Engineer: The target is a BolA family transcriptional regulator from Gammaproteobacteria: MLSETVKRRIQEALPDAAITIKGEGCSLEALVISEAFAGKSRIQQHRMVMERVKDLIASGELHALSVTTYTPEDWAGRGRE

The starting binder is a nanobody, numbered sequentially rather than by an antibody scheme: EVQLVESGGGVVQPGGSLRLSCAASGFTVSDYLMSWVRQAPGKGPEWVSSIASDNGVTLYADSVKGRFTISRDNSKNTLYLQMNSLRPEDTALYYCARDDFSGYYSTDFYSSQGTLVTVSS

Backbone model:
């Protein structure tokens, strides 16, 4: 399953990450929550995830991956506005 | 017809334990990021804990870390919150929620009534 491959690739790079993937086929959305994102820009956080699947995108196996990232602290503070 | 029904609340002495349950219907709990949220009297909602769908990693608010444990039983389609070493400040109405990627509770937040936990001597 492509989603299982994407999850595994992310988890290898970010072993403590909470990972949720939705979608079917070759266009997926990923939510990744990890302490490793602390102190990094949004672009850097997305790159950390996308680096893990760039070969799948280049080969055409994965058509699209939309990535949403949080630190655990940012996750805890969401919805307070 | 998505439904979440919380149970297991009650009155307990400080230092006591309770186990909350959240029975889900209309969707599969393990397919979603699931959360517990609480609201104390006169306060806004406070996130307590989450469990990720794909790898089951758990996350906790600092105020409950080491005392509370989130879990799920996929065969019963049920989410749990085991609460130990309860303190008066844990007194609140507890809700389970199905989270989404938007960072807001309201879009996919389904809760019937919540379950009340009162920690008082």
């Amino acid at each position: 399953m492509l989603s299982e491959t994407v999850k595994r690739r992310i988890q290898e790079a970010l072993p403590d990450a909470a990972i949720t993937i939705k979608g079917e086929g070759c266009s997926l959305e990923a939510l990744v929550i990890s302490e490793a994102f602390a102190g990094k820009s949004r672009i850097q956080q997305h790159r950390m995830v996308m680096e893990r699947v760039k070969d799948l995108i280049a080969s055409g196996e994965l058509h699209a991956l939309s990535v949403t990232t949080y630190t655990p602290e940012d996750w805890a503070g969401r919805g307070r506005e | 017809e998505v439904q979440l029904v919380e149970s297991g609340g009650g009155v307990v002495q400080p230092g006591g334990s309770l186990r909350l349950s959240c029975a889900a219907s209309g969707f599969t709990v393990s397919d979603y990021l699931m959360s517990w949220v609480r609201q104390a009297p006169g306060k806004g909602p406070e996130w307590v804990s989450s469990i990720a769908s794909d790898n089951g990693v758990t996350l906790y608010a600092d105020s409950v870390k080491g005392r509370f444990t989130i879990s799920r039983d996929n065969s019963k389609n049920t989410l749990y919150l085991q609460m130990n070493s309860l303190r008066p400040e844990d007194t609140a109405l507890y809700y389970c929620a199905r989270d989404d990627f938007s960072g807001y509770y309201s879009t996919d937040f389904y809760s019937s009534q919540g379950t009340l936990v009162t920690v008082s001597s």

How does it sit?

Analyst: Every structure and outcome here is computed, and none is measured. The binder's CDR2 loop, around Ala52 to Val57, lies along target residues Ala17 to Ile21 and hydrogen-bonds to their backbone. Binder Leu33, Trp47, Ser50, Leu59 and Asp99 surround Trp75 on a target helix, and Asp99 forms a salt bridge with target Arg78. In CDR3, Phe101 rests on the target's strands at Lys22, Glu29, Ala30 and Leu31. This design is our first template.

Engineer: What do V57Y and F101S do?

Analyst: The mutant ranks far lower, with no reliable pose. Binder Val57 fits against target Ala17 and Ala18, where tyrosine may be too large, while serine removes the Phe101 ring that covers the target's strands. Either could be responsible.

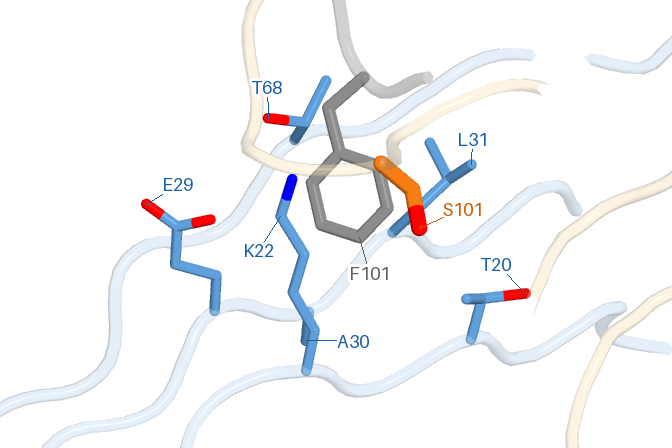
F101S is overlaid on the template pose, with the old side chain gray, the new one orange, and target residues including Lys22, Glu29 and Leu31 blue. Only one of the repeated predictions is pictured each time, with dashes for its possible hydrogen bonds; the text goes by what most predictions agree on, which may be fewer bonds.

Engineer: And S50I, A52H and V57F?

Analyst: They are strongly disfavored by the calculation, and the binder's placement is uncertain. Isoleucine cannot make Ser50's hydrogen bond to target Trp75, and both new rings may crowd target Ala18.

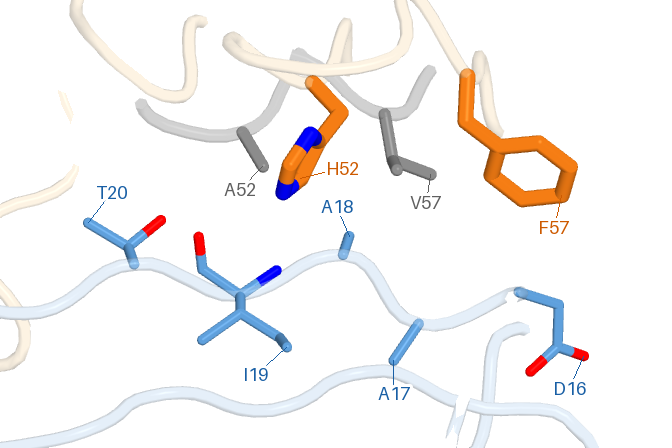
A52H and V57F appear with target Asp16 through Thr20.

Engineer: What about Y32E with D54S?

Analyst: This is a better predicted binder and becomes the template. In CDR1, Tyr32 has no consistent partner, whereas Glu32 forms a salt bridge with target Lys22. Binder Ser54 stops packing against target Ile21 but keeps the hydrogen bonds to the backbone of Ile19 and Ile21. The new charge pair plausibly helps, though the mutations are not tested separately.

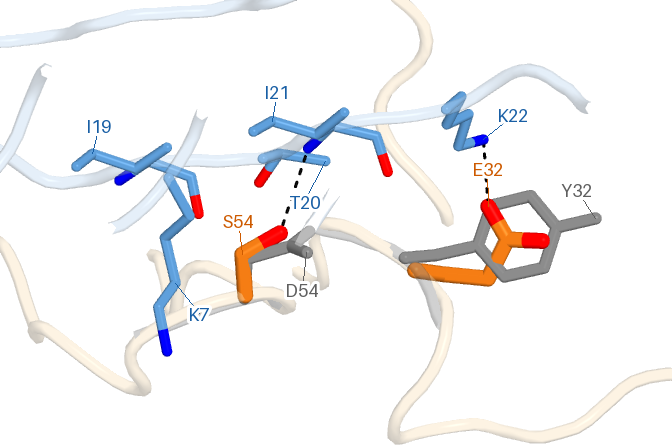
D54S and Y32E are shown with target Lys7 and Ile19 through Lys22.

Engineer: How do S53G, D100G and Y105G fare?

Analyst: The mutant ranks higher, so all three glycines carry forward. Binder Gly53 keeps the backbone hydrogen bond to target Thr20, position 100 has no steady partner before or after, and position 105 gives up its contact with target Gly79. Binder Glu32 now also packs against target Lys22, but the contacts do not clearly explain the gain.

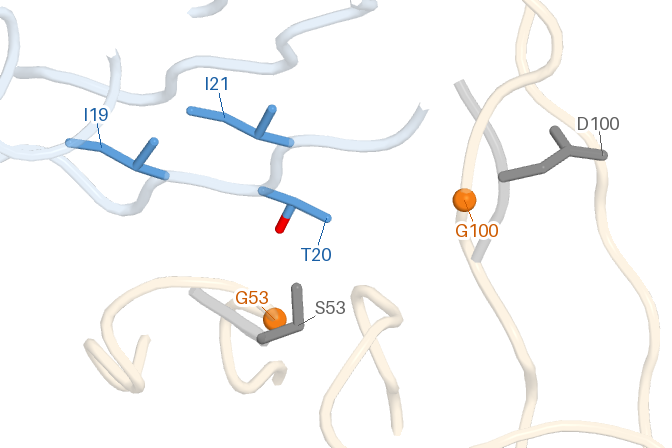
S53G and D100G appear with target Ile19, Thr20 and Ile21.

Engineer: What happens with L33G and G53K?

Analyst: The result is a much poorer predicted binder that finds no dependable pose. Binder Leu33 touches target Thr20, Leu31 and Trp75, so glycine probably leaves a hollow between strands and helix. Lysine adds bulk and charge where Gly53 bonds to Thr20 through its backbone.

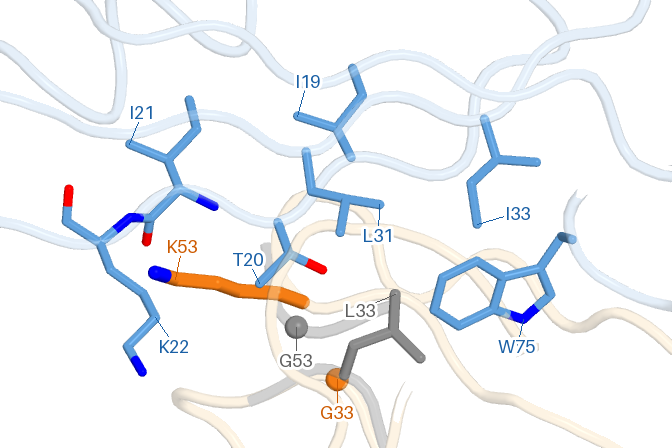
L33G and G53K are overlaid on the template pose near target Thr20, Leu31 and Trp75.

Engineer: And S50Y with D99E?

Analyst: That ranks far worse. Binder Tyr50 trades serine's hydrogen bond to target Trp75 for packing against Ala18, Ile33 and Trp75, while binder Glu99 keeps aspartate's contacts with Trp75 and Arg78. The binder shifts, gaining contacts with target Gln11 and Pro72 but losing the packing of its Glu32, Leu33 and Ala52 against Lys22, Thr20 and Ile19, respectively. The larger side chains may push it out of place.

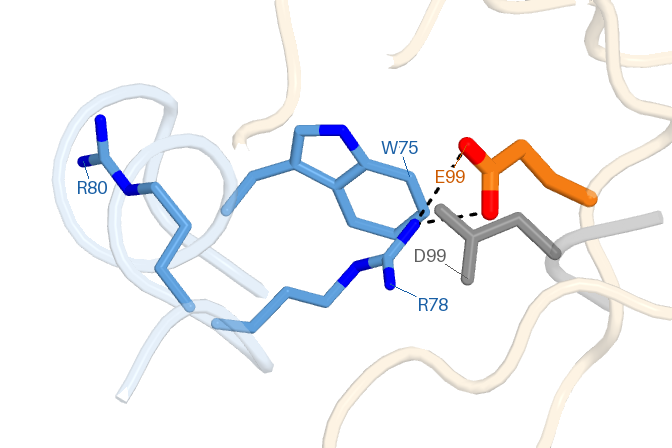
D99E is shown with target Trp75, Arg78 and Arg80.

Engineer: Where does a mutant with A52Q and F101S rank?

Analyst: Far lower than the template, and it cannot be placed with confidence. Binder Ala52 sits against target Ala18 and Ile19, where glutamine may not fit. Serine again strips away the Phe101 ring, which in this template spans target Thr20, Lys22 and Glu29 to Leu31. Both mutants with F101S fare badly, but each carries a second mutation.

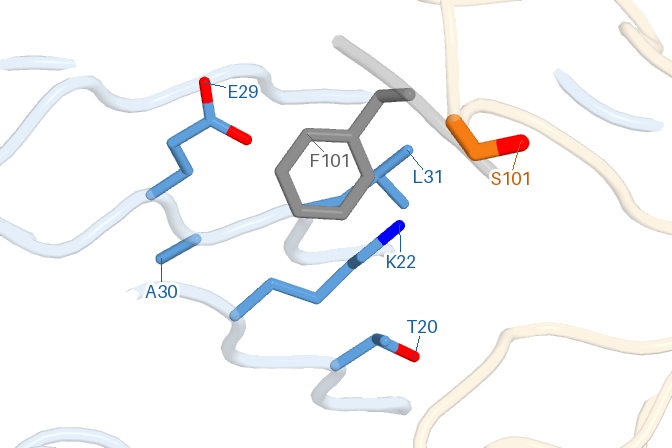
F101S is overlaid on the template pose beside target Thr20, Lys22 and Glu29 through Leu31.

Engineer: What of G53S, S54G and G105F?

Analyst: By the model, this mutant is much less likely to bind. The pose moves, and binder Ser53 bonds to target Lys7 and Ile19 instead of Thr20. Binder positions 54 and 55 lose their backbone pairing with Ile19, and Phe105 only grazes target Gly79. Earlier templates accommodate Ser53, so Gly54 loosening the loop is a plausible but unproven cause.

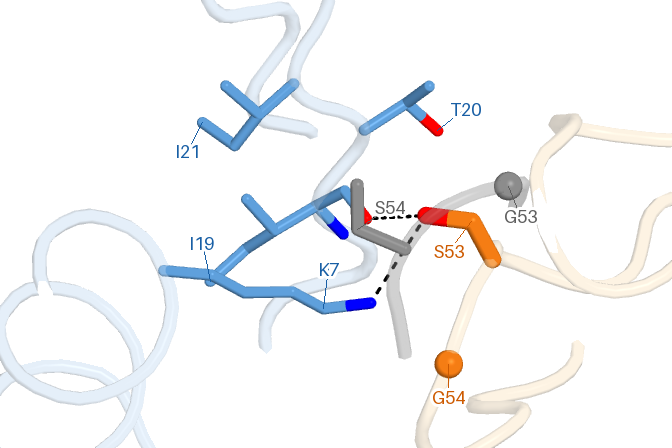
S54G and G53S appear with target Lys7 and Ile19 through Ile21.

Engineer: What comes of N55Y with F101Q?

Analyst: The calculation strongly disfavors the pair and gives no trustworthy pose. Binder Asn55 hydrogen-bonds to target Gln11 and to the backbone of Ala17 and Ile19, an arrangement that suits a short amide and that tyrosine is unlikely to reproduce. Glutamine at binder position 101 puts a flexible polar chain in place of the flat ring, probably covering target Ala30 and Leu31 less well.

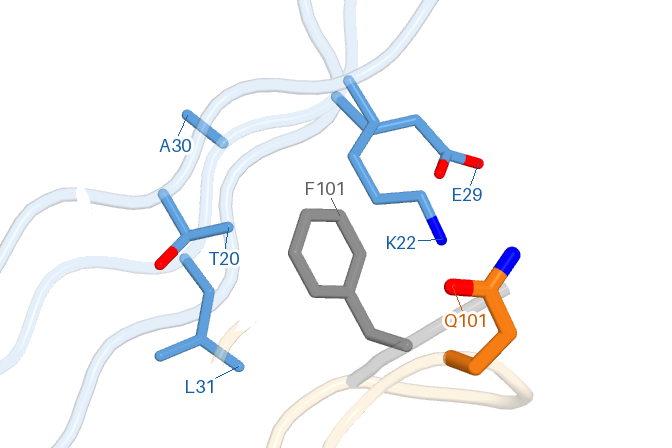
F101Q is overlaid on the template pose near target Lys22, Glu29, Ala30 and Leu31.

Engineer: And E32Y with S54G?

Analyst: This mutant ranks much worse. Binder Tyr32 still lies against target Lys22 and hydrogen-bonds to it, but the salt bridge is gone. Binder Gly54 keeps the backbone pairing with target Ile19 and bonds to Lys7, yet loses serine's packing and its bond to the Ile21 backbone. Binder Leu33 also comes away from target Thr20. Both the charge pair and the serine side chain may matter, and their shares cannot be separated.

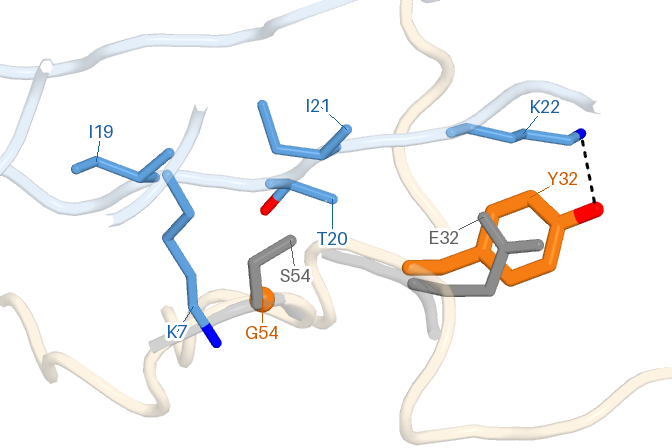
S54G and E32Y are shown with target Lys7 and Ile19 through Lys22.

Engineer: How about L33V and N55L?

Analyst: They make a far poorer predicted binder, with no settled position on the target. Valine is shorter than binder Leu33 and may not reach across target Thr20, Leu31 and Trp75. Leucine is close to Asn55 in size but has no polar atoms in its side chain to offer target Gln11 or the nearby backbone.

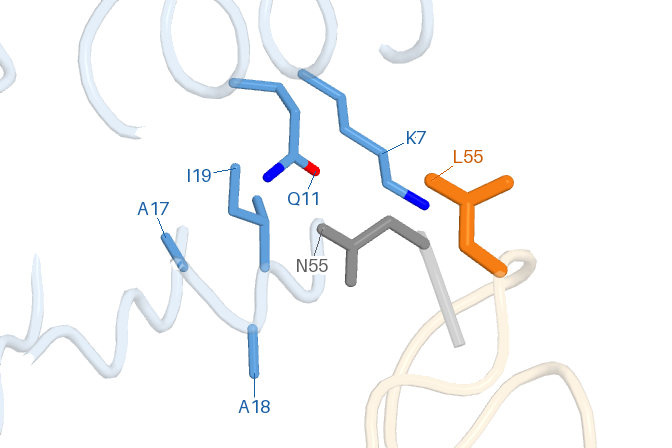
N55L appears with target Lys7, Gln11 and Ala17 through Ile19.

Engineer: What is the effect of A52T with N55F?

Analyst: Binding is much less likely, by the model, and the pose is unresolved. Threonine adds a branched side chain where binder Ala52 meets target Ala18 and Ile19. Phenylalanine removes the hydrogen-bonding amide of binder Asn55 and adds bulk to the same loop, which may keep CDR2 from lying along the target strand.

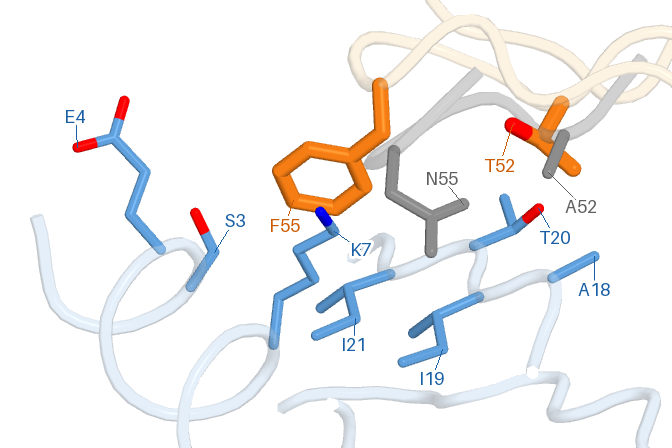
N55F and A52T are shown with target Lys7 and Ala18 through Ile21.

Engineer: And S50A with S54L?

Analyst: The mutant ranks far lower and has no reliable placement. Each mutation removes a binder hydroxyl, one where Ser50 bonds to target Trp75 and one where Ser54 bonds to the backbone of target Ile21. Leucine may also be too large for the space beside target Lys7, Ile19 and Thr20.

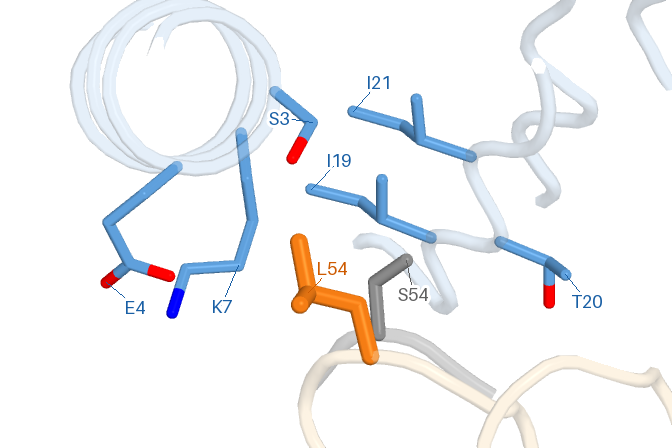
S54L is overlaid on the template pose near target Lys7 and Ile19 through Ile21.

Engineer: What do S54F, V57F and F101W give?

Analyst: A much poorer predicted binder, whose pose is in doubt. Binder Ser54 and Val57 lie close against target Ala17 to Ile21, probably with little room for rings. Tryptophan keeps binder position 101 aromatic but is wider than the phenylalanine resting on target Glu29 to Leu31. Whether it would be tolerated alone is unknown.

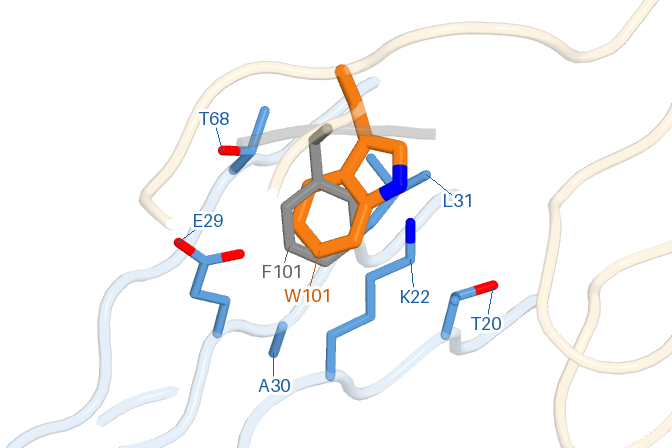
F101W appears with target Thr20, Lys22, Glu29 through Leu31 and Thr68.

Engineer: How do S50F, N55W and D99M fare?

Analyst: The combination is heavily disfavored by the calculation, and no convincing pose emerges. All three exchange polar binder residues for larger, hydrophobic ones. That would sacrifice Ser50's bond to target Trp75, Asn55's side-chain bonds around target Gln11, and Asp99's salt bridge with target Arg78. Lost polar contacts and crowding could both contribute.

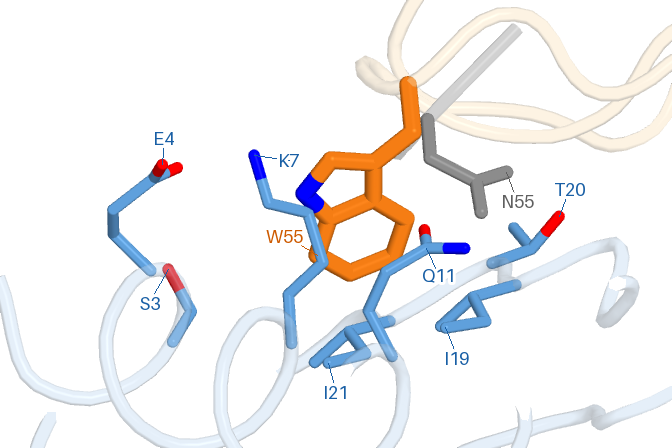
N55W is overlaid on the template pose beside target Lys7, Gln11 and Ile19.

Engineer: What about A52V with D99Y?

Analyst: It ranks far worse, again without a dependable pose. Valine enlarges binder Ala52 next to target Ala18 and Ile19, and every mutant with a larger residue there has fallen, which suggests a tight fit. Tyrosine might still touch target Trp75 as binder Asp99 does, but it has no negative charge to pair with Arg78.

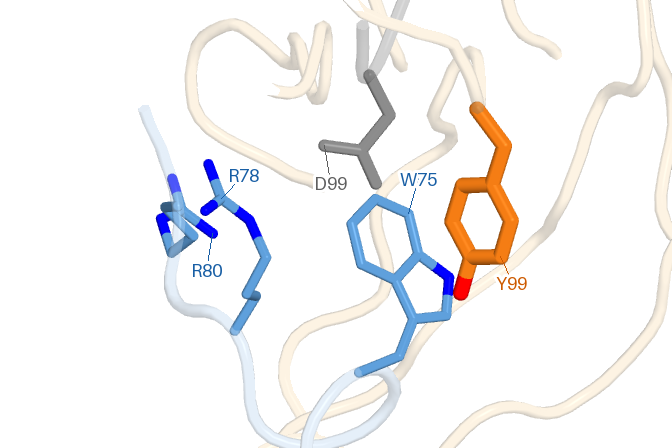
D99Y is shown with target Trp75, Arg78 and Arg80.

Engineer: And D31T with D108S?

Analyst: This mutant ranks better and becomes the template. Binder Asp31 only brushes target Thr20 and Lys22, and Thr31 brushes Thr20 alone. Binder Asp108 has no regular partner, while Ser108 just reaches target Arg78. Two negative charges leave the rim of the interface, but such faint contacts do not explain the improvement.

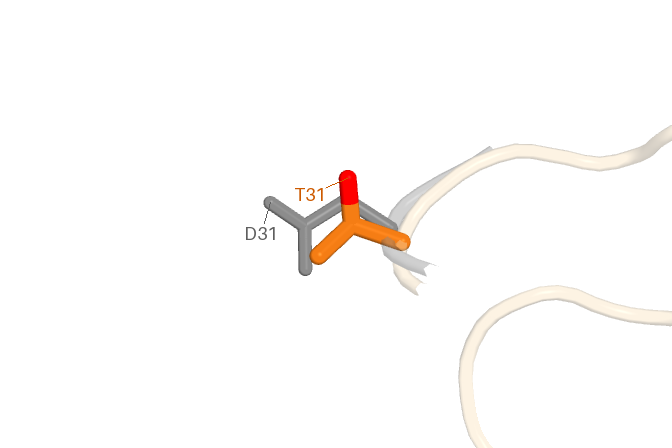
D31T is shown with no target residue near enough to be drawn.

Engineer: Which design is best overall?

Analyst: That last template, which carries D31T, Y32E, S53G, D54S, D100G, Y105G and D108S: EVQLVESGGGVVQPGGSLRLSCAASGFTVSTELMSWVRQAPGKGPEWVSSIAGSNGVTLYADSVKGRFTISRDNSKNTLYLQMNSLRPEDTALYYCARDGFSGYGSTSFYSSQGTLVTVSS

It ranks far higher than the starting design, and its predicted interface is moderately confident. In this model, binder Asp99 pairs with both target Arg78 and Arg80, and binder Val37 and Trp47 lie against Arg80. The backbone of binder Gly100 bonds to Arg78, and binder Tyr104 meets target Glu29.

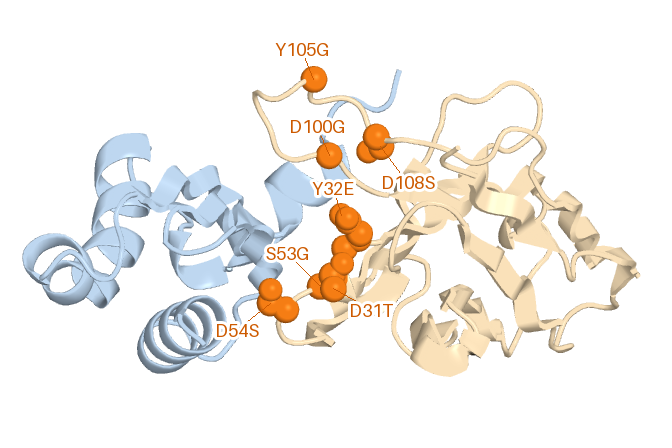
The whole final complex shows the target in pale blue and the binder in pale orange, with side chains that differ from the start as orange spheres.

Engineer: So what does this target want from a binder?

Analyst: Along target Ala17 to Ile21, the predictions favor a compact loop that bonds to the backbone: small residues at binder positions 52 and 53, serine at 54, asparagine at 55 and valine at 57. Around target Trp75, they favor hydrophobic Leu33 and Trp47 with the small hydrogen-bonding Ser50. They also favor binder Phe101 covering the strands, and acidic residues at binder positions 32 and 99 facing target Lys22 and the two arginines.

Mutants that add bulk at binder positions 50, 52, 54 or 57, put glycine at 54, shorten Leu33, or replace Asn55, Asp99 or Phe101 are all much poorer predicted binders. Because the mutations always come in groups, each preference is an inference about a single position. Taken together, the predictions favor keeping this closely fitted core, matching the target's positive charges, and avoiding large side chains in CDR2.